Nanobody substitutions against a LytTR family DNA-binding domain protein

The site on this Prevotellaceae protein mixes charged and polar side chains with aromatic and aliphatic ones, mostly on strands and loops. A binder has to cover that surface while making up for the water it displaces from the polar groups. Here the binder is a 119-residue nanobody, numbered sequentially along its chain rather than by an antibody scheme. Every structure, and every judgment that binding rises, falls or holds, is computed rather than measured.

Target sequence: MKQDELLDFGEDSRQSPYVARDGFFVKTDEKWEKVRYDEILWVRAFENGSVMFLTDERSLMVNHRLWRIEEMLQEHKNFVRINRSEIVNLDAVDGFEGNCYYIGKNPLYATGDYRQRMEGVFVKAKQQ

Starting nanobody: QWQLVESGGGLVQAGGSLRLSCTASGFTVEFQIMGWYRQTAGNEREWVAFIDILGTTKYADSVKGRFTISRDNAKNTVYLQMNSLKPEDTAVYYCATDVTTPDEDTEYWGQGTPVTVSS

Modelled complex:
């Protein structure tokens, strides 16, 4: 039994999904589409899925709940869930004040138990 | 106080058109995903359309090609243009949003505006 599993190990590896280095596939109503980590600005829960806000003023409605998207992003520490409805890309944050983080003109609030994840997260210039 | 107020409902003949309005106060529709829903008696609310902050829209299959959601940020108002109306479009129409405030995430709903489409 263990030997048969070892003999099939290569085939099990071939049956494993390919994990792209630069992104992952998400399901829309029409098809599976690739999103790249460097094009994701933030993700917002909506209905039974999510809206992914991307570079170049694009958005993508995906049939995945926010916690599933969070799982797909977990190895990329620049993505932080900041409230029950939103994951932000720290690299996309343009400014902040208190618990409000800006991506462009969009205010995003770290709330509830998620607030601590954002405390001290950015290197700030020292005030002299 | 965050509020949504729908208007523009009424009685219309099949094949006719109506434009619903949803005016927000206390928050800016520009930075929110806004949606329209409808409900018939004894049934759960069903999603109709939404518009995101970038203007990307999505529609339920039952209304594609007939309904158009739009937004006027200067008036803080979201619209639902309903064309080629059918008796099965008869419902109370609600606008809604799911927003994060500085203290919490929550859903906001309007009071609803009734639409009746007669044969």
């Amino acid at each position: 039994m263990k030997q048969d599993e070892l003999l099939d190990f290569g085939e099990d590896s071939r049956q494993s999904p390919y994990v792209a280095r630069d992104g992952f596939f998400v399901k829309t109503d029409e098809k599976w589409e690739k999103v790249r980590y460097d094009e994701i600005l933030w993700v917002r829960a909506f209905e039974n899925g999510s809206v992914m806000f991307l570079t170049d003023e694009r958005s993508l409605m995906v049939n995945h709940r926010l916690w599933r998207i969070e799982e797909m992003l977990q190895e990329h520490k620049n993505f932080v869930r900041i409230n029950r409805s939103e994951i932000v890309n720290l690299d996309a944050v343009d400014g902040f004040e208190g618990n409000c983080y800006y991506i462009g003109k969009n205010p995003l609030y770290a709330t509830g138990d998620y607030r601590q994840r954002m405390e001290g997260v950015f290197v700030k210039a020292k005030q002299q | 106080q965050w509020q949504l107020v729908e208007s523009g409902g009424g009685l219309v003949q099949a094949g006719g058109s109506l434009r619903l309005s949803c005016t927000a106060s206390g928050f800016t529709v520009e930075f929110q995903i806004m949606g329209w829903y409808r409900q018939t008696a004894g049934n759960e609310r069903e999603w109709v359309a939404f518009i995101d902050i970038l203007g990307t829209t999505k529609y339920a299959d039952s209304v594609k090609g007939r309904f158009t959601i739009s937004r006027d940020n200067a008036k803080n108002t979201v619209y639902l243009q309903m064309n080629s109306l059918k008796p099965e479009d008869t419902a109370v129409y609600y606008c809604a949003t799911d927003v994060t405030t500085p203290d919490e995430d929550t859903e906001y709903w309007g009071q609803g505006t009734p639409v009746t489409v007669s044969s």

Each step is made from, and compared with, the parent sequence, meaning the best design so far.

1. If the binder is given D52Y in CDR2, it will likely bind the target worse. A small carboxylate becomes a bulky phenol, but neither version has a reliable binding pose, so no contact explains the drop. The starting design remains the parent sequence.

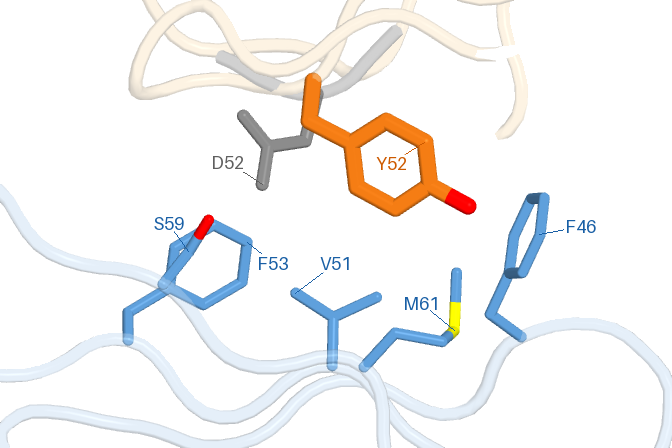
D52Y, with the old side chain in gray, the new one in orange, and target F46, V51, F53, S59 and M61 in blue. The close-ups each come from a single predicted structure, whose polar contacts are dashed; only those that persist from model to model count as bonds in the text.

2. Taken on its own, I33P in CDR1 appears to disfavor predicted binding. Proline removes a backbone NH and restricts the chain, which could distort the loop, although both poses are too uncertain to tell. I33 stays.

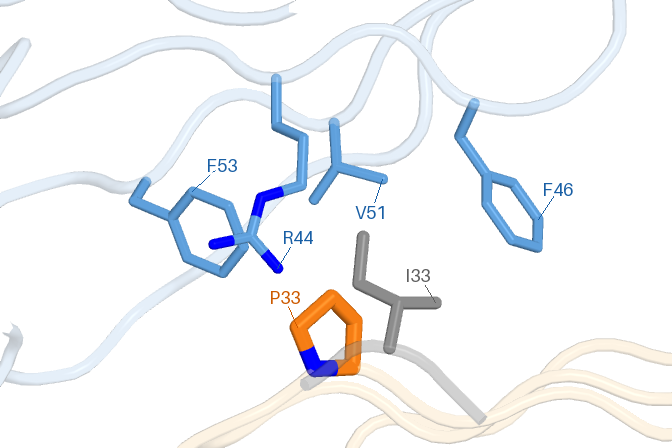
I33P with target R44, F46, V51 and F53.

3. From what the model says, V99P + P102L likely diminishes binding. The pair moves a proline three places earlier in CDR3 and may change how the loop bends. Without a dependable pose, the cause stays open. Neither substitution is kept.

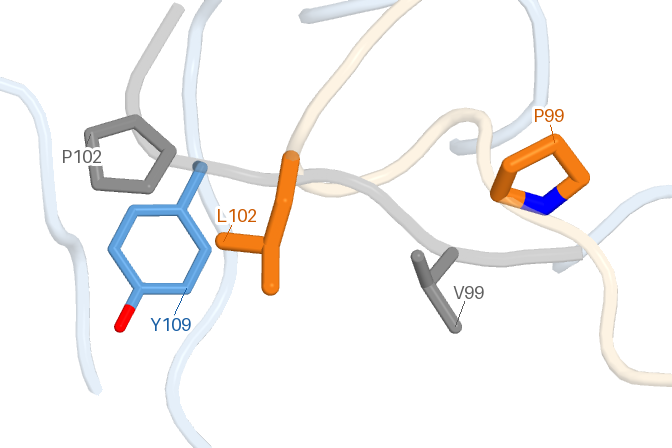
V99P + P102L with target Y109, the old binder laid onto the new pose.

4. Compared with the parent sequence, F31Y + V99I produces looser predicted binding. CDR1 gains a hydroxyl and CDR3 one carbon. Their effects cannot be separated, and the binder's placement remains unsettled. Both are dropped.

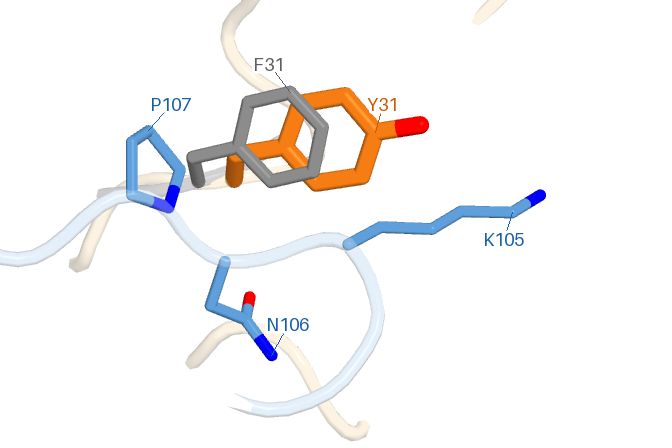
F31Y with target K105, N106 and P107.

5. If the binder is given P102I in CDR3, it is expected to bind about as before. A branched hydrocarbon replaces the proline ring at no evident cost, though there are no trustworthy contacts to compare. The parent sequence keeps P102.

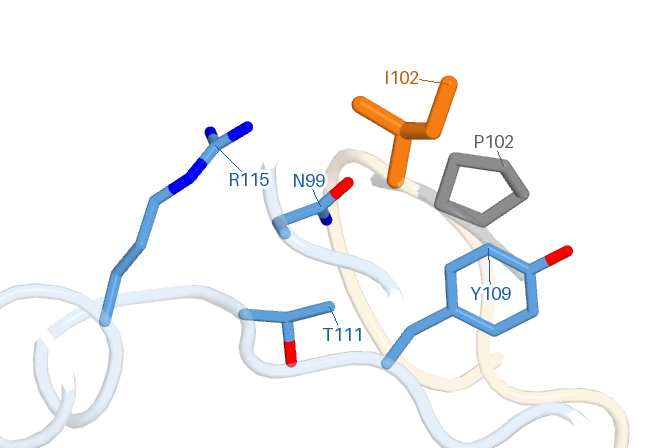
P102I with target N99, Y109, T111 and R115.

6. By itself, D52S in CDR2 appears to disfavor modelled binding. Both a large and a small neutral replacement now trail aspartate, suggesting that its charge or shape matters, but the uncertain poses cannot show why. D52 stays.

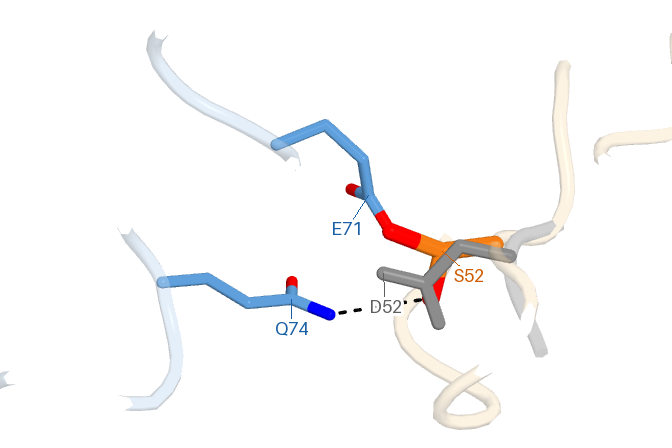
D52S with target E71 and Q74, the old binder laid onto the new pose.

7. According to the model, T100I in CDR3 likely enhances binding. The complex now has a well-defined pose, with binder I100 resting against target R44, N83, S85 and E86. Isoleucine keeps threonine's branching but replaces its hydroxyl with an ethyl group. Although these neighbors are polar, arginine and glutamate have hydrocarbon stems that plausibly suit a nonpolar partner. T100I is carried forward.

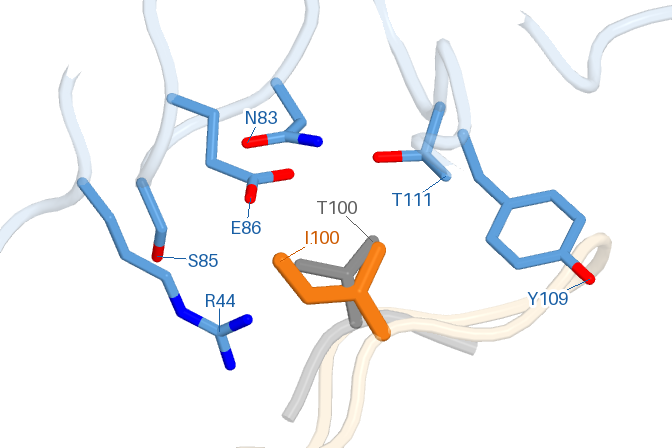
T100I with target R44, N83, S85 and E86.

8. Against the new parent sequence, D105E in CDR3 produces tighter predicted binding. Binder D105 forms a salt bridge with target R84, a hydrogen bond from its own backbone to that residue, and another hydrogen bond to target S85. Glutamate keeps the S85 bond, lies against target N83 and R84, and bonds to the R84 backbone, with no salt bridge in this structure. The charge is unchanged, so the extra reach probably accounts for the gain. D105E is kept.

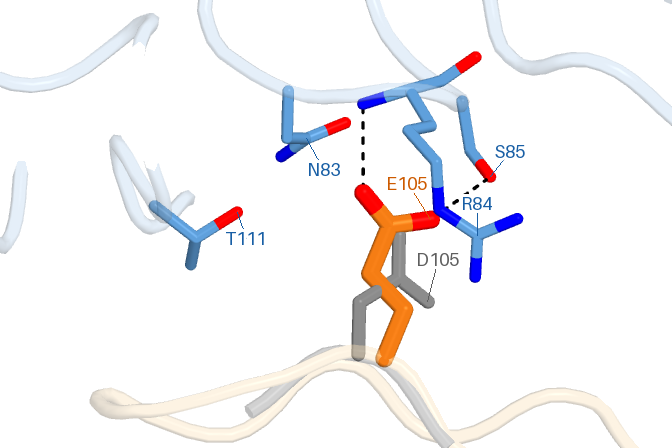
D105E with target N83, R84, S85 and T111.

9. If the binder is given L54R in CDR2, it is predicted to bind about equally well. Leucine touches target F53, E57, R58 and S59. Arginine retains most of that packing, adding a salt bridge to target E57 and hydrogen bonds to the backbone of target L54 and R58. The cost of desolvating and ordering a long, charged side chain may cancel these additions. The parent sequence is unchanged.

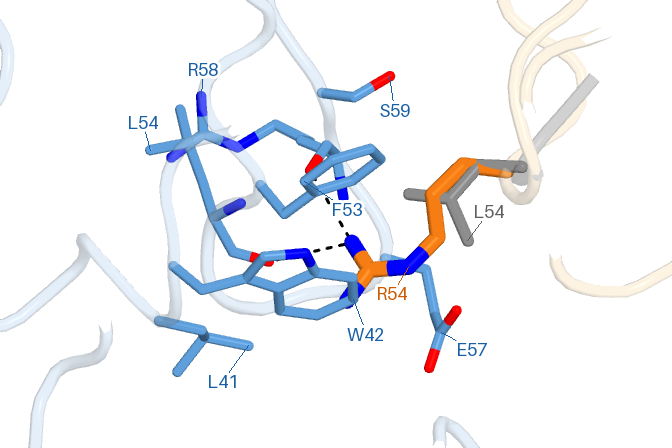
Binder L54R with target F53, L54, E57, R58 and S59.

10. Taken alone, P102L in CDR3 appears to disfavor computed binding. Proline sits against target Y109 while its backbone accepts hydrogen bonds from target N99 and R115. Leucine keeps the Y109 and N99 contacts but loses the R115 bond. Binder D103 gains a salt bridge to target R115, while binder I53 leaves target W42. A shifted loop may be responsible, although the neutral P102I in step 5 suggests that the cost depends on the replacement or the surrounding sequence. P102 stays.

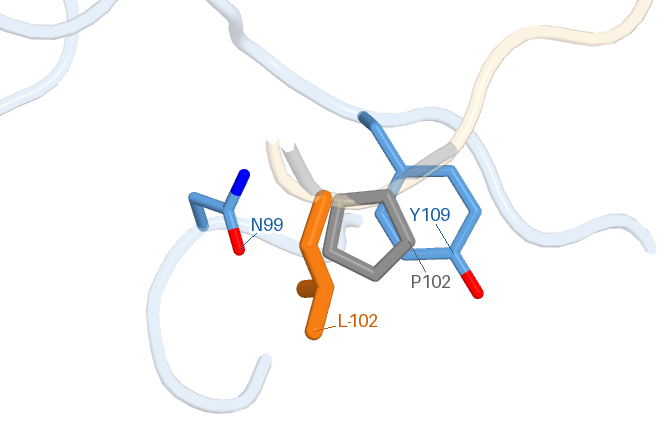
P102L with target N99 and Y109.

11. From what the model says, I100S in CDR3 likely diminishes binding. In the parent sequence, isoleucine nestles among target R44, N83, E86 and Y109, whereas serine makes no lasting contact. Binder F50 also trades target E47 for M61. With both serine and threonine behind isoleucine, this position seems to need nonpolar bulk. I100 stays.

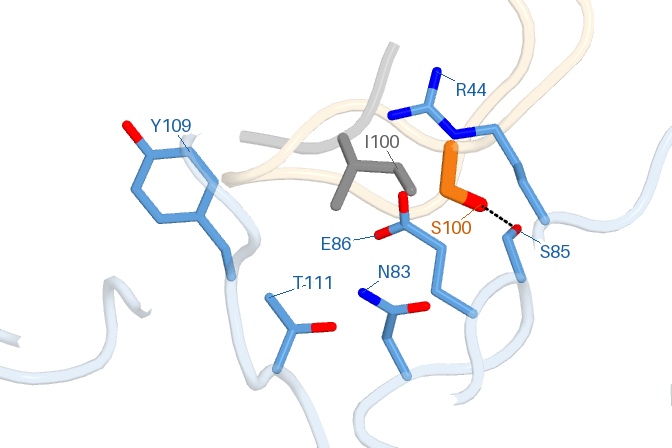
I100S with target R44, N83, E86 and Y109.

12. Relative to the parent sequence, I100L + P102A in CDR3 produces looser predicted binding. Leucine still meets target R44 and E86, but exchanges N83 and Y109 for S85. Alanine keeps target N99 and Y109 while losing the backbone bond to R115, and binder I53 again leaves target W42. The pattern resembles step 10, but either substitution could be responsible. Neither is kept.

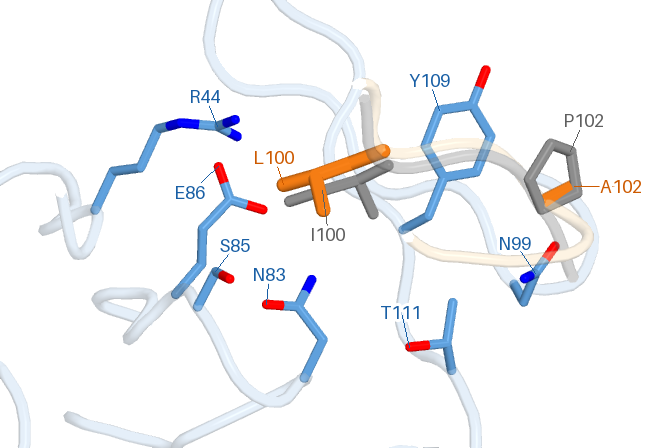
I100L + P102A with target R44, N83, S85, E86, N99 and Y109.

13. If the binder is given F31Y + E105D, in CDR1 and CDR3, it is expected to bind far worse. Beforehand, binder F31 lies against target K105 and P107, and binder E105 engages target N83, R84 and S85. Afterward, no reliable pose remains. E105D undoes step 8, yet aspartate allowed a defined pose in step 7, so the added tyrosine hydroxyl probably contributes too. Both are dropped.

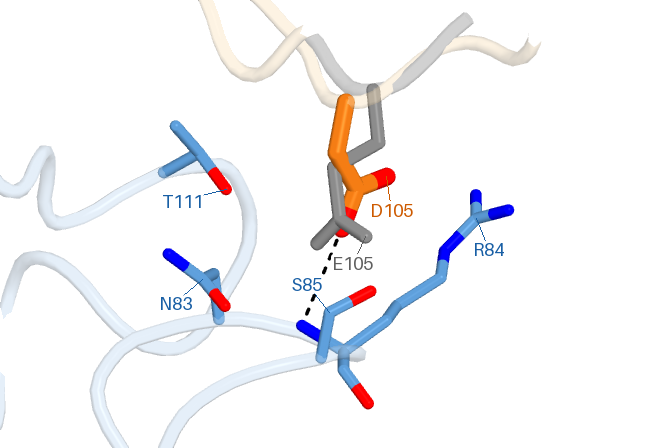
E105D with target N83, R84, S85 and T111.

14. Taken as a pair, I53P + L54F in CDR2 appears to favor predicted binding strongly. Binder I53 touches target W42 and F53, while proline keeps only F53. At binder position 54, phenylalanine retains leucine's contacts with target F53, E57 and R58, gives up S59, and adds L41 and W42. The ring may cover this hydrophobic patch more fully while proline steadies the loop, but their shares are not isolated. Both enter the parent sequence.

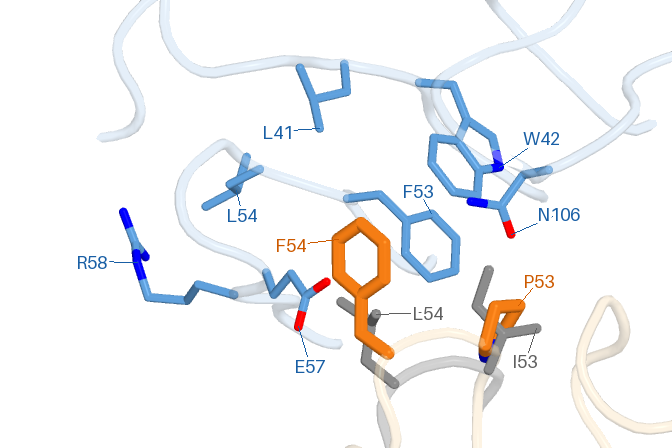
I53P + L54F with target L41, W42, F53, E57 and R58.

15. According to the model, F31L + F54L, in CDR1 and CDR2, likely diminishes binding. Binder position 31 keeps target K105 but loses N106 and P107. Position 54 keeps target F53, E57 and R58 but loses L41 and W42. Elsewhere, binder W47 gains contact with target F46, binder Q32 loses its hydrogen bond to target R44, and binder E105 loses a salt bridge to target R84 present in the parent sequence. Leucine probably covers too little surface at one or both positions. Both phenylalanines stay.

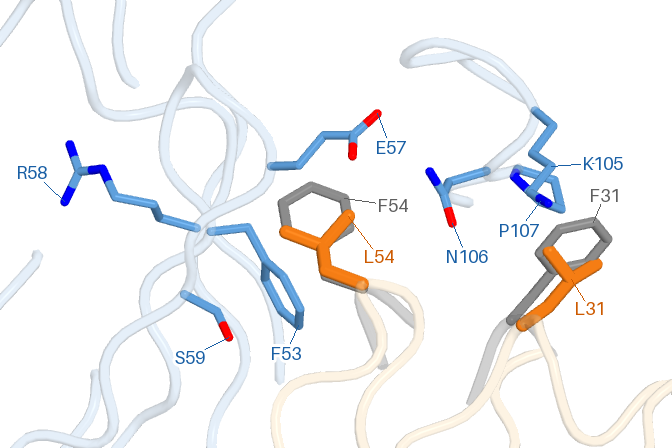
F31L + F54L with target F53, E57, R58, K105, N106 and P107.

The best design in the series comes from step 14. It carries I53P + L54F + T100I + D105E and is predicted to bind far better than the start, with a well-defined interface.

Final nanobody: QWQLVESGGGLVQAGGSLRLSCTASGFTVEFQIMGWYRQTAGNEREWVAFIDPFGTTKYADSVKGRFTISRDNAKNTVYLQMNSLKPEDTAVYYCATDVITPDEETEYWGQGTPVTVSS

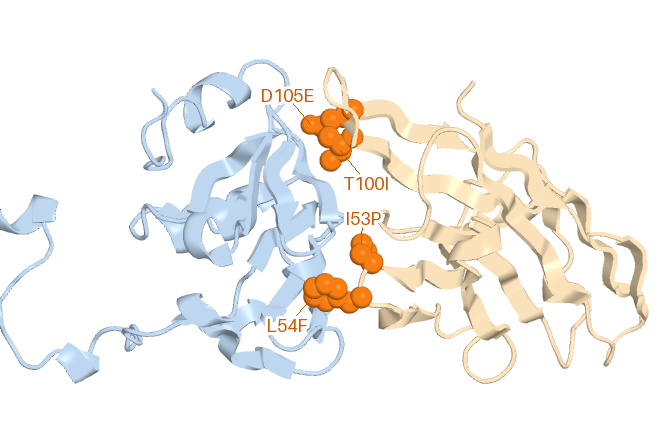
The whole final complex, with the target in pale blue, the binder in pale orange and side chains that differ from the start as orange spheres.

In CDR3, the predictions favor a branched, nonpolar isoleucine at 100 against target R44, N83 and E86. They also favor proline at 102, lying on target Y109 with its backbone bonded to N99 and R115, and glutamate at 105, long enough to engage target N83, R84 and S85.

In CDR2, they favor proline at 53 together with phenylalanine at 54, covering target L41, W42 and F53. Aspartate at 52 supplies a hydrogen bond to target S59. In CDR1, the preferred design keeps phenylalanine at 31 against target K105, N106 and P107, and isoleucine at 33 against target R44, F46, V51 and F53. Modelled salt bridges also join binder E30 to target K105 and binder K58 to target D29, though no step tests them.

The substitutions to avoid, by these predictions, are small hydroxyl side chains at binder position 100, leucine at 102, the shorter acid at 105, proline at 33, and tyrosine or serine at 52. Replacing binder F31 also looks unfavorable, although that evidence comes only from paired substitutions. Arginine at 54 adds polar bonds without any predicted gain, which suggests that fit against this surface matters more than simply adding bonds.